# Designing a minibinder against a Roseibium thioredoxin-like protein

A tryptophan stands out at this site, its broad ring sitting just ahead of a cysteine in a loop. It belongs to the target, a Roseibium protein annotated as a thiol-disulfide isomerase or thioredoxin, of which the sequence below may be one domain.

Target: MMGALAALGLTVSTGVEAEELGLQLTGAAGKVLALQDLAGDKPVLIHLWASWCAPCRAELPELAVFRSALPEDLQRRLLIVSVDTKPLAAVQSFLSEDLDLPDLTSLQAAPAEAGRIFRIKGYPSTVFLNADGKVTRRIDGSAPWGDEAYQSEVIRFLNGE

Starting binder, 75 residues: GISMSEFRAKLRAYLENGDPPLTPDEASREAFRIAAEEELSPEELAELKELMSRMPPDYRDALAAAFGIYPELAQ

Here is the predicted structure of the unmutated complex.
Amino acid sequence: MMGALAALGLTVSTGVEAEELGLQLTGAAGKVLALQDLAGDKPVLIHLWASWCAPCRAELPELAVFRSALPEDLQRRLLIVSVDTKPLAAVQSFLSEDLDLPDLTSLQAAPAEAGRIFRIKGYPSTVFLNADGKVTRRIDGSAPWGDEAYQSEVIRFLNGE
Amino acid sequence: GISMSEFRAKLRAYLENGDPPLTPDEASREAFRIAAEEELSPEELAELKELMSRMPPDYRDALAAAFGIYPELAQ
Repeated sequence: MMGALAALGLTVSTGVEAEELGLQLTGAAGKVLALQDLAGDKPVLIHLWASWCAPCRAELPELAVFRSALPEDLQRRLLIVSVDTKPLAAVQSFLSEDLDLPDLTSLQAAPAEAGRIFRIKGYPSTVFLNADGKVTRRIDGSAPWGDEAYQSEVIRFLNGE
Repeated sequence: GISMSEFRAKLRAYLENGDPPLTPDEASREAFRIAAEEELSPEELAELKELMSRMPPDYRDALAAAFGIYPELAQ
């Protein structure tokens, strides 16, 4: 504000971020991250899974293959997010030891918050979040990670196209 | 699918007997269906919160996302 006017500009905040961008994630070593910080004003794909979810486990190998083939910029914006509440180290051990996916890294989110914020209808779920933080697509259930047409759609989305 | 009353009865039986009548995956699917189809009374929500707090982690996690639309259960 100019004296009072600058305060008016600061106190009338119309720049409230999308609720989805405020979702807190837990990363390696227990680091808490906001989805906004991971997205960096760019499109993000969020894949929600759980170790207890049978169809989640069945599709992760194909997702891992697809993700590993992406350029690093796109890899870091295809987020794998577990809703298990056991320690993330145990989730990572499950991926490496039980599913033989040692190179797939997962983040973690509170299941109730992830479910509420993204309005998911089951697991697995894949959420397409555009650069403005808006959900533009959600896939309920397994996605065809091995399908070339789907892979191209994901790549175009992540590139902002 | 089963009603919310039947679902809670299955959760109570699990806590009493130790043998889950539904796998976590099945419980998750029923929970999402119930959350989409039924309005829960305050008494039902309170009981569900109590039951969920006593579940093993995988089972509790399986229920949490579906019922997270109720603020009482999001704690």

All structures and binding effects here are model predictions, so experiments might show something different.

The binder faces the target's Trp52 and its surroundings mainly with its second and fourth helices. Each variant carries mutations in the binder and is compared with the parent, the best design so far.

## 1. Positions 25, 61, 62 and 65

Problem: Binder Asp25 grazes target residues Trp52 to Pro55, Asp61 hydrogen-bonds to target Thr85 near the like-charged Asp84, and Ala62 and Ala65 rest on target Trp52 and Tyr123, respectively. What happens with glutamate in place of Asp25, glutamine in place of Asp61, valine in place of Ala62 and serine in place of Ala65?

Solution: The variant is far less likely to bind, by the model, and has no reliable pose. Every side chain grows, so crowding is plausible, but no single mutation can be blamed.

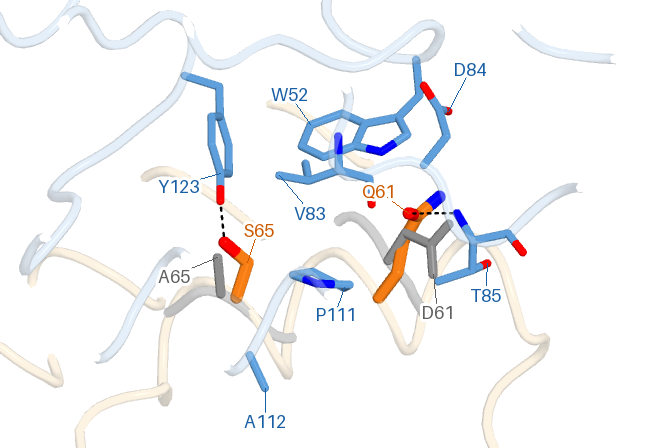
Glutamine in place of Asp61 and serine in place of Ala65 near target Trp52, Thr85 and Tyr123, with old side chains gray, new ones orange and target residues blue. Only one of the repeated predictions is pictured each time, with dashes for its possible hydrogen bonds; the discussion ignores those that don't recur across predictions.

## 2. Positions 24, 25, 32 and 58

Problem: Binder Pro24 and Asp25 brush target Trp52, Asp58 packs against it, and Phe32 lies along the target loop from Ile120 to Tyr123. How does the design fare with glutamine in place of Pro24, asparagine in place of Asp25, tyrosine in place of Phe32 and glutamate in place of Asp58?

Solution: Predicted binding becomes much less likely, and the placement is uncertain. Even conservative mutations may disturb close packing, though their separate effects are unknown.

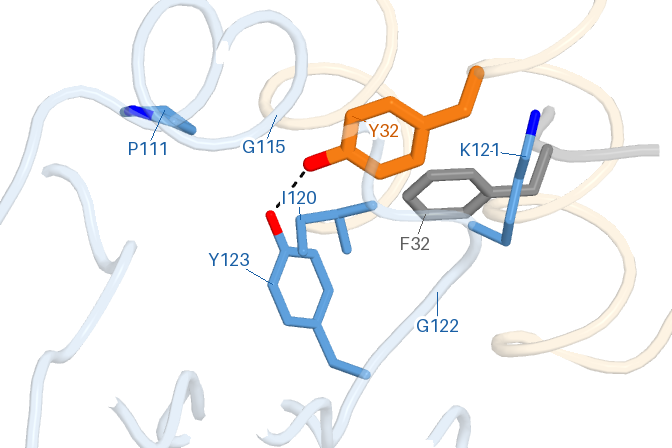
Tyrosine in place of Phe32, beside target Ile120 to Tyr123.

## 3. Position 65

Problem: Ala65, in the binder's fourth helix, sets its methyl group against target Tyr123. What does threonine in place of Ala65 do?

Solution: By the model, this variant is less likely to bind, and it finds no dependable pose. Threonine branches close to the backbone, which suits helices poorly and probably demands more room than this spot offers.

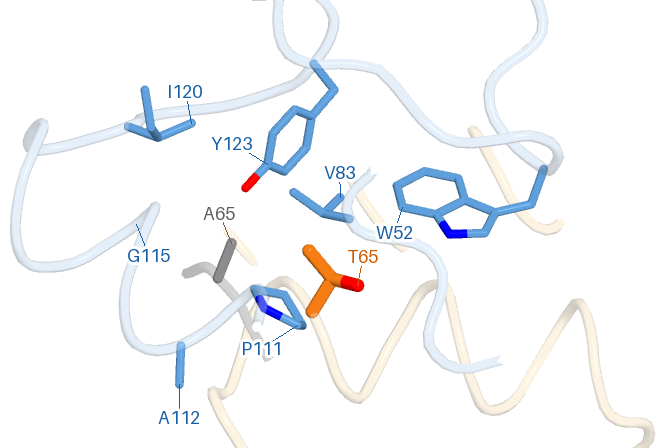
Threonine in place of Ala65, near target Trp52 and Tyr123.

## 4. Positions 28, 60, 61 and 68

Problem: Binder Ser28 packs on target Trp52, Arg60 has no lasting contact, Asp61 bonds to target Thr85, and Gly68 skims target Ala112 and Arg116. What follows from methionine in place of Ser28, threonine in place of Arg60, leucine in place of Asp61 and isoleucine in place of Gly68?

Solution: The model rates binding far less likely and cannot settle on a pose. Leucine's side chain cannot keep the hydrogen bond to Thr85, one possible cost among several.

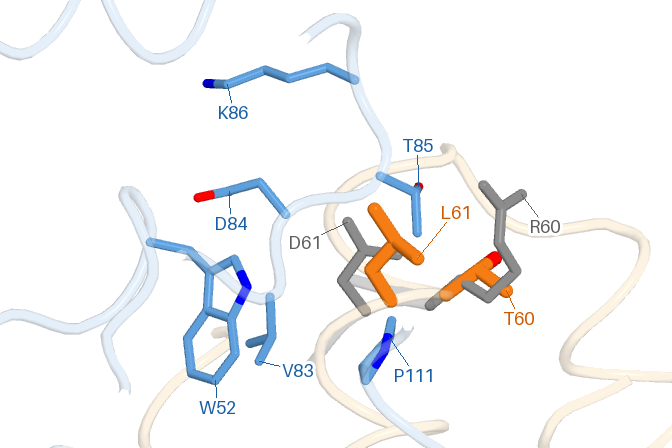
Leucine in place of Asp61 and threonine in place of Arg60, overlaid on the parent's pose near target Asp84 and Thr85.

## 5. Position 65

Problem: The parent still has alanine against target Tyr123. How does glutamate in place of Ala65 compare?

Solution: It is much less likely to bind, by the model, with no trustworthy placement. A long, charged side chain probably struggles to fit here and to stay hydrated.

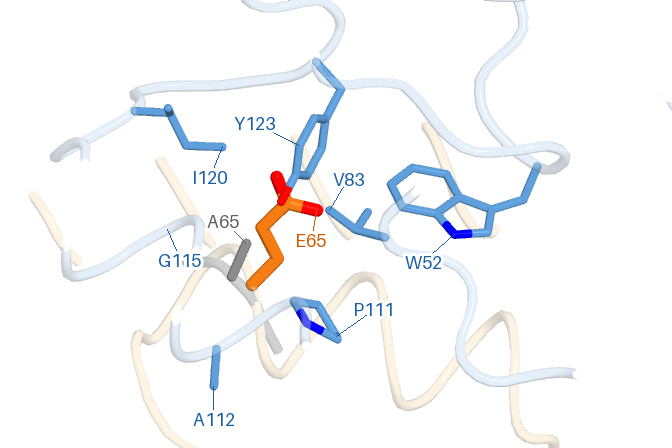
Glutamate in place of Ala65, overlaid on the parent's pose near target Trp52 and Tyr123.

## 6. Position 32

Problem: Phe32, in the binder's second helix, covers target Ile120, Lys121, Gly122 and Tyr123. What is the effect of glutamate in place of Phe32?

Solution: The modelled chance of binding falls sharply, and the pose becomes unclear. Glutamate could in principle pair with Lys121, but the loop seems to need the broad nonpolar face of a ring more.

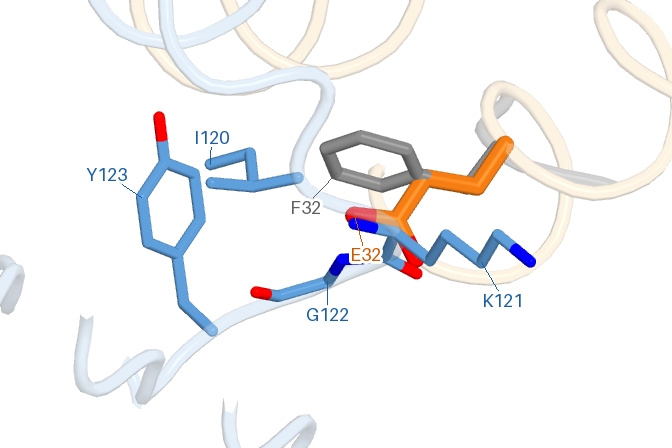
Glutamate in place of Phe32, overlaid on the parent's pose beside target Ile120 to Tyr123.

## 7. Position 65

Problem: Aspartate is a carbon shorter than glutamate. What happens at the contact with target Tyr123 with aspartate in place of Ala65?

Solution: This variant too is far less likely to bind, by the model, and lacks a firm pose. Aspartate still adds bulk and charge beside an aromatic ring, and may also weaken the helix.

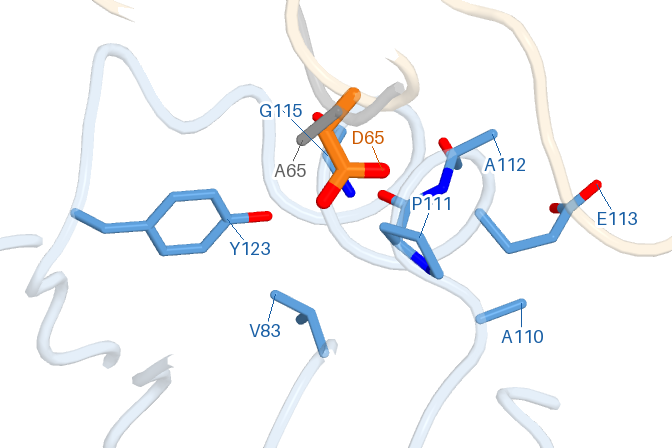
Aspartate in place of Ala65, overlaid on the parent's pose near target Pro111, Ala112 and Tyr123.

## 8. Positions 62, 64, 65 and 74

Problem: Binder Ala62 and Ala65 touch target Trp52 and Tyr123, respectively, while Ala64 and Ala74 make no steady contact. What comes of glycine in place of Ala62, arginine in place of both Ala64 and Ala65, and glutamine in place of Ala74?

Solution: Binding is predicted to be much less likely, with no clear docking position. Bulk at 65 is a suspect given the single mutations there, but glycine may also loosen the helix.

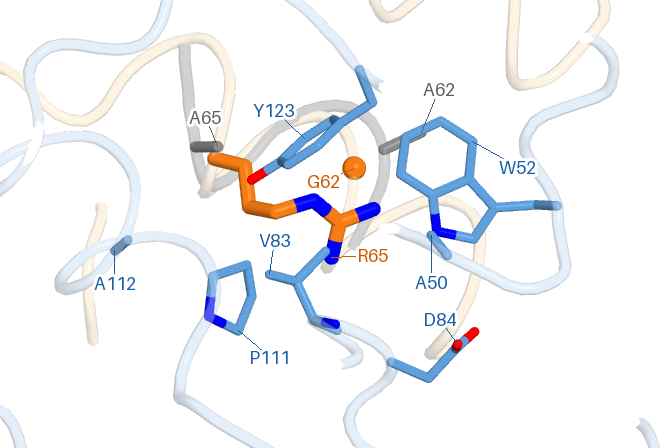
Arginine in place of Ala65 and glycine in place of Ala62, overlaid on the parent's pose near target Trp52 and Tyr123.

## 9. Position 58

Problem: Asp58, early in the binder's fourth helix, packs on target Trp52. How does that ring take to leucine in place of Asp58?

Solution: The model finds the variant far less likely to bind and cannot place it with confidence. The contacts do not explain this, since leucine often suits tryptophan. Perhaps aspartate's shape matters, or its charge stabilizes the start of the helix.

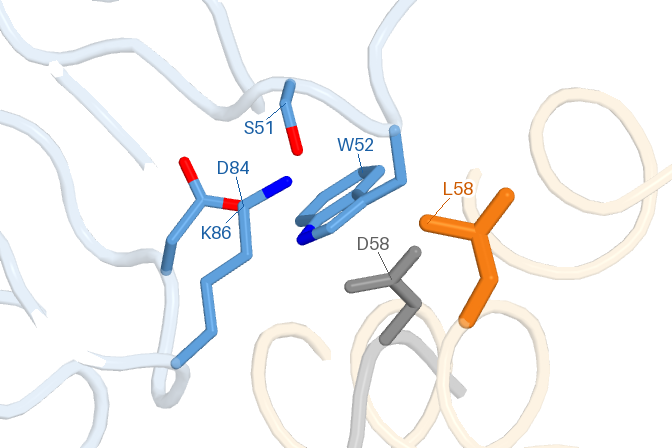
Leucine in place of Asp58, near target Trp52, Asp84 and Lys86.

## 10. Positions 28, 32, 57 and 60

Problem: Binder Ser28 meets target Trp52 and Phe32 meets target Ile120 to Tyr123, while Pro57 and Arg60 have no regular partners. What about threonine in place of Ser28, glutamine in place of Pro57, and tyrosine in place of both Phe32 and Arg60?

Solution: Again the variant is much less likely to bind, by the model, and its pose is unresolved. Tyr32 also appears in variant 2, so its hydroxyl may fit poorly, but it is never tested alone.

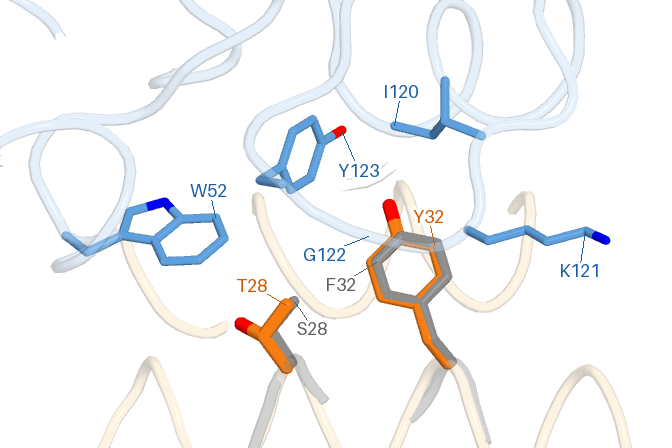
Tyrosine in place of Phe32 and threonine in place of Ser28, overlaid on the parent's pose near target Trp52 and Tyr123.

## 11. Position 25

Problem: Asp25, in the binder's second helix, only grazes target Trp52, Cys53, Ala54 and Pro55. What changes with serine in place of Asp25?

Solution: The variant is more likely to bind, by the model, and becomes the parent. Ser25 hydrogen-bonds to the backbone of target Ala54. Its short, uncharged side chain probably lets it approach closely without burying a charge.

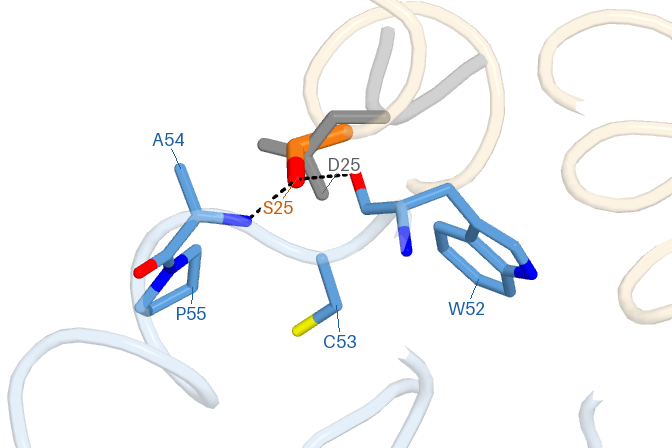
Serine in place of Asp25, beside target Trp52, Cys53, Ala54 and Pro55.

## 12. Position 28

Problem: Binder Ser28 leans on target Trp52. What does asparagine in place of Ser28 bring?

Solution: The model sees it as about equally likely to bind, so the parent stays. Asn28 also packs on Trp52, suggesting that either compact polar residue serves.

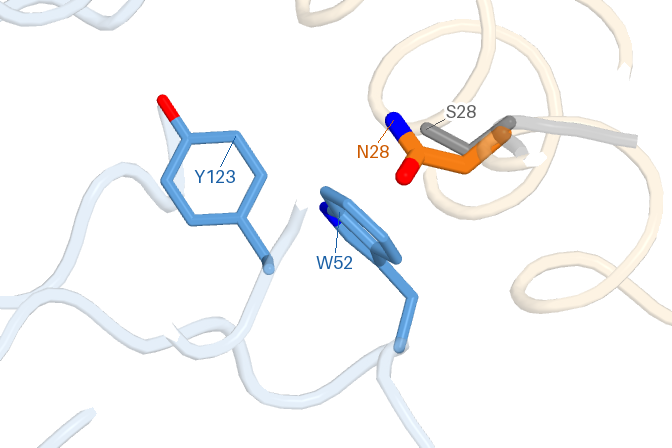
Asparagine in place of Ser28, near target Trp52 and Tyr123.

## 13. Positions 24, 25, 62 and 65

Problem: Binder Pro24 brushes target Trp52, Ser25 bonds to target Ala54, Ala62 packs on Trp52, and Ala65 now touches both Trp52 and Tyr123. What results from serine in place of Pro24, threonine in place of Ser25, glycine in place of Ala62 and phenylalanine in place of Ala65?

Solution: The predicted likelihood of binding drops steeply, leaving no convincing pose. Phenylalanine may be too large for position 65 despite being nonpolar, although the other mutations could contribute.

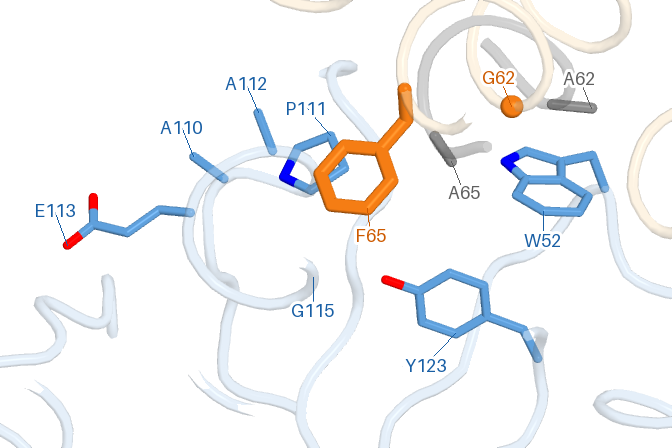
Phenylalanine in place of Ala65 and glycine in place of Ala62, overlaid on the parent's pose near target Trp52 and Tyr123.

## 14. Positions 24, 25, 32 and 65

Problem: Binder Pro24, Ser25 and Ala65 keep those contacts, and Phe32 covers target Ile120 to Tyr123. What happens with leucine in place of both Pro24 and Phe32, asparagine in place of Ser25 and aspartate in place of Ala65?

Solution: By the model, the variant is far less likely to bind, and its position is in doubt. Asp65 is costly alone in variant 7 and might account for this, so little can be concluded about the rest.

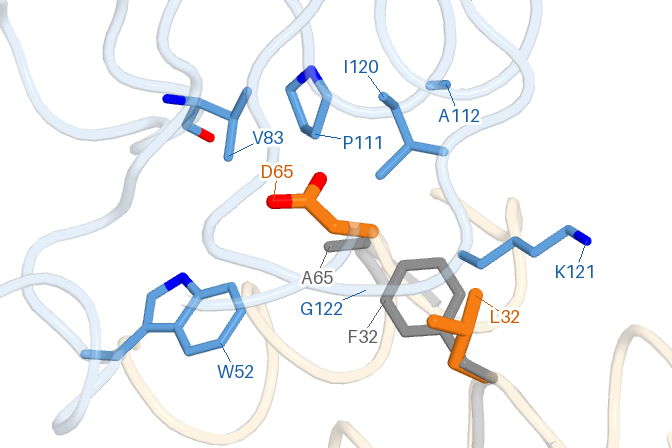
Leucine in place of Phe32 and aspartate in place of Ala65, overlaid on the parent's pose near target Trp52 and Ile120 to Gly122.

## 15. Position 64

Problem: Ala64, in the binder's fourth helix, makes no consistent contact with the target. What does leucine in place of Ala64 do?

Solution: The model judges it more likely to bind, making it the new parent. Leu64 packs on target Pro111. Leucine suits a helix and apparently reaches a nonpolar ring that lies too far away for alanine.

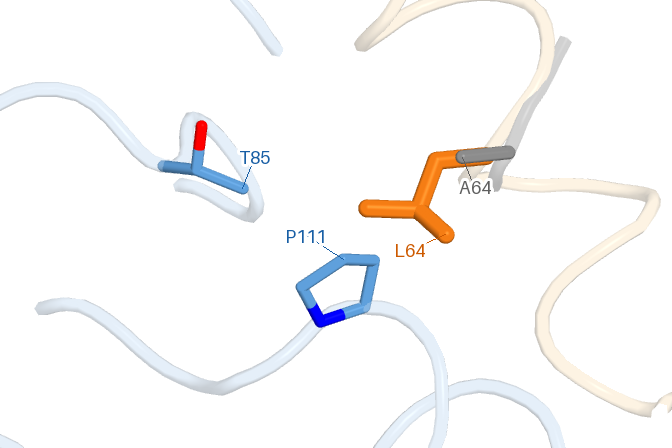
Leucine in place of Ala64, near target Thr85 and Pro111.

## 16. Positions 21, 27, 28 and 68

Problem: Binder Pro21 and Ala27 have no steady target contacts, Ser28 packs on target Trp52, and Gly68, in a loop, skims target Ala112. How does the design respond to glutamate in place of Pro21, valine in place of Ala27, asparagine in place of Ser28 and proline in place of Gly68?

Solution: This variant is more likely to bind, by the model, and all four mutations are kept. Pro68 packs on target Ala112 and Gly115, Asn28 stays on Trp52, and Glu21 and Val27 gain no regular partners. Ser25 adds packing on target Cys53 and Ala54, while Ala65 loses its packing on Tyr123. Proline may help by filling space and stiffening the loop, but no variant isolates it.

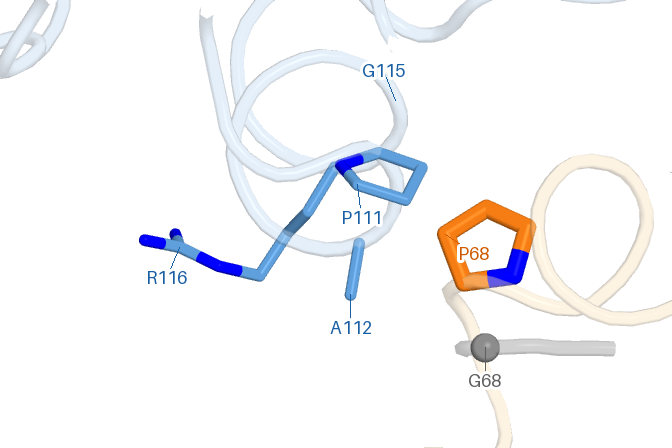
Proline in place of Gly68, near target Pro111, Ala112, Gly115 and Arg116.

## What the target wants

The best design is variant 16, which differs from the start by Glu21, Ser25, Val27, Asn28, Leu64 and Pro68. By the model, it is far more likely to bind than the starting design, and its interface is predicted with confidence.

Final binder: GISMSEFRAKLRAYLENGDPELTPSEVNREAFRIAAEEELSPEELAELKELMSRMPPDYRDALLAAFPIYPELAQ

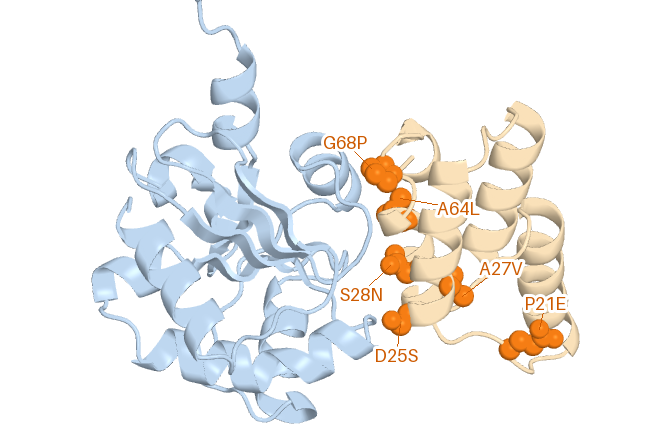
The final complex, with the target pale blue, the binder pale orange and side chains that differ from the start as orange spheres.

The predictions favor compact side chains around target Trp52: serine or asparagine at binder position 28, aspartate at 58, and alanine at 62 and 65. They also favor serine at 25, bonded to the target's Ala54 backbone, and phenylalanine at 32, covering target Ile120 to Tyr123. Binder Asp61 keeps its hydrogen bond to target Thr85 despite the nearby Asp84, though neither position 61 nor 62 is tested alone.

Added nonpolar bulk is favored where it reaches the target's helical patch, with leucine at 64 on Pro111 and, less certainly, proline at 68 on Ala112 and Gly115. The predictions argue against glutamate at 32, leucine at 58, and anything larger than alanine at 65, especially an acidic side chain.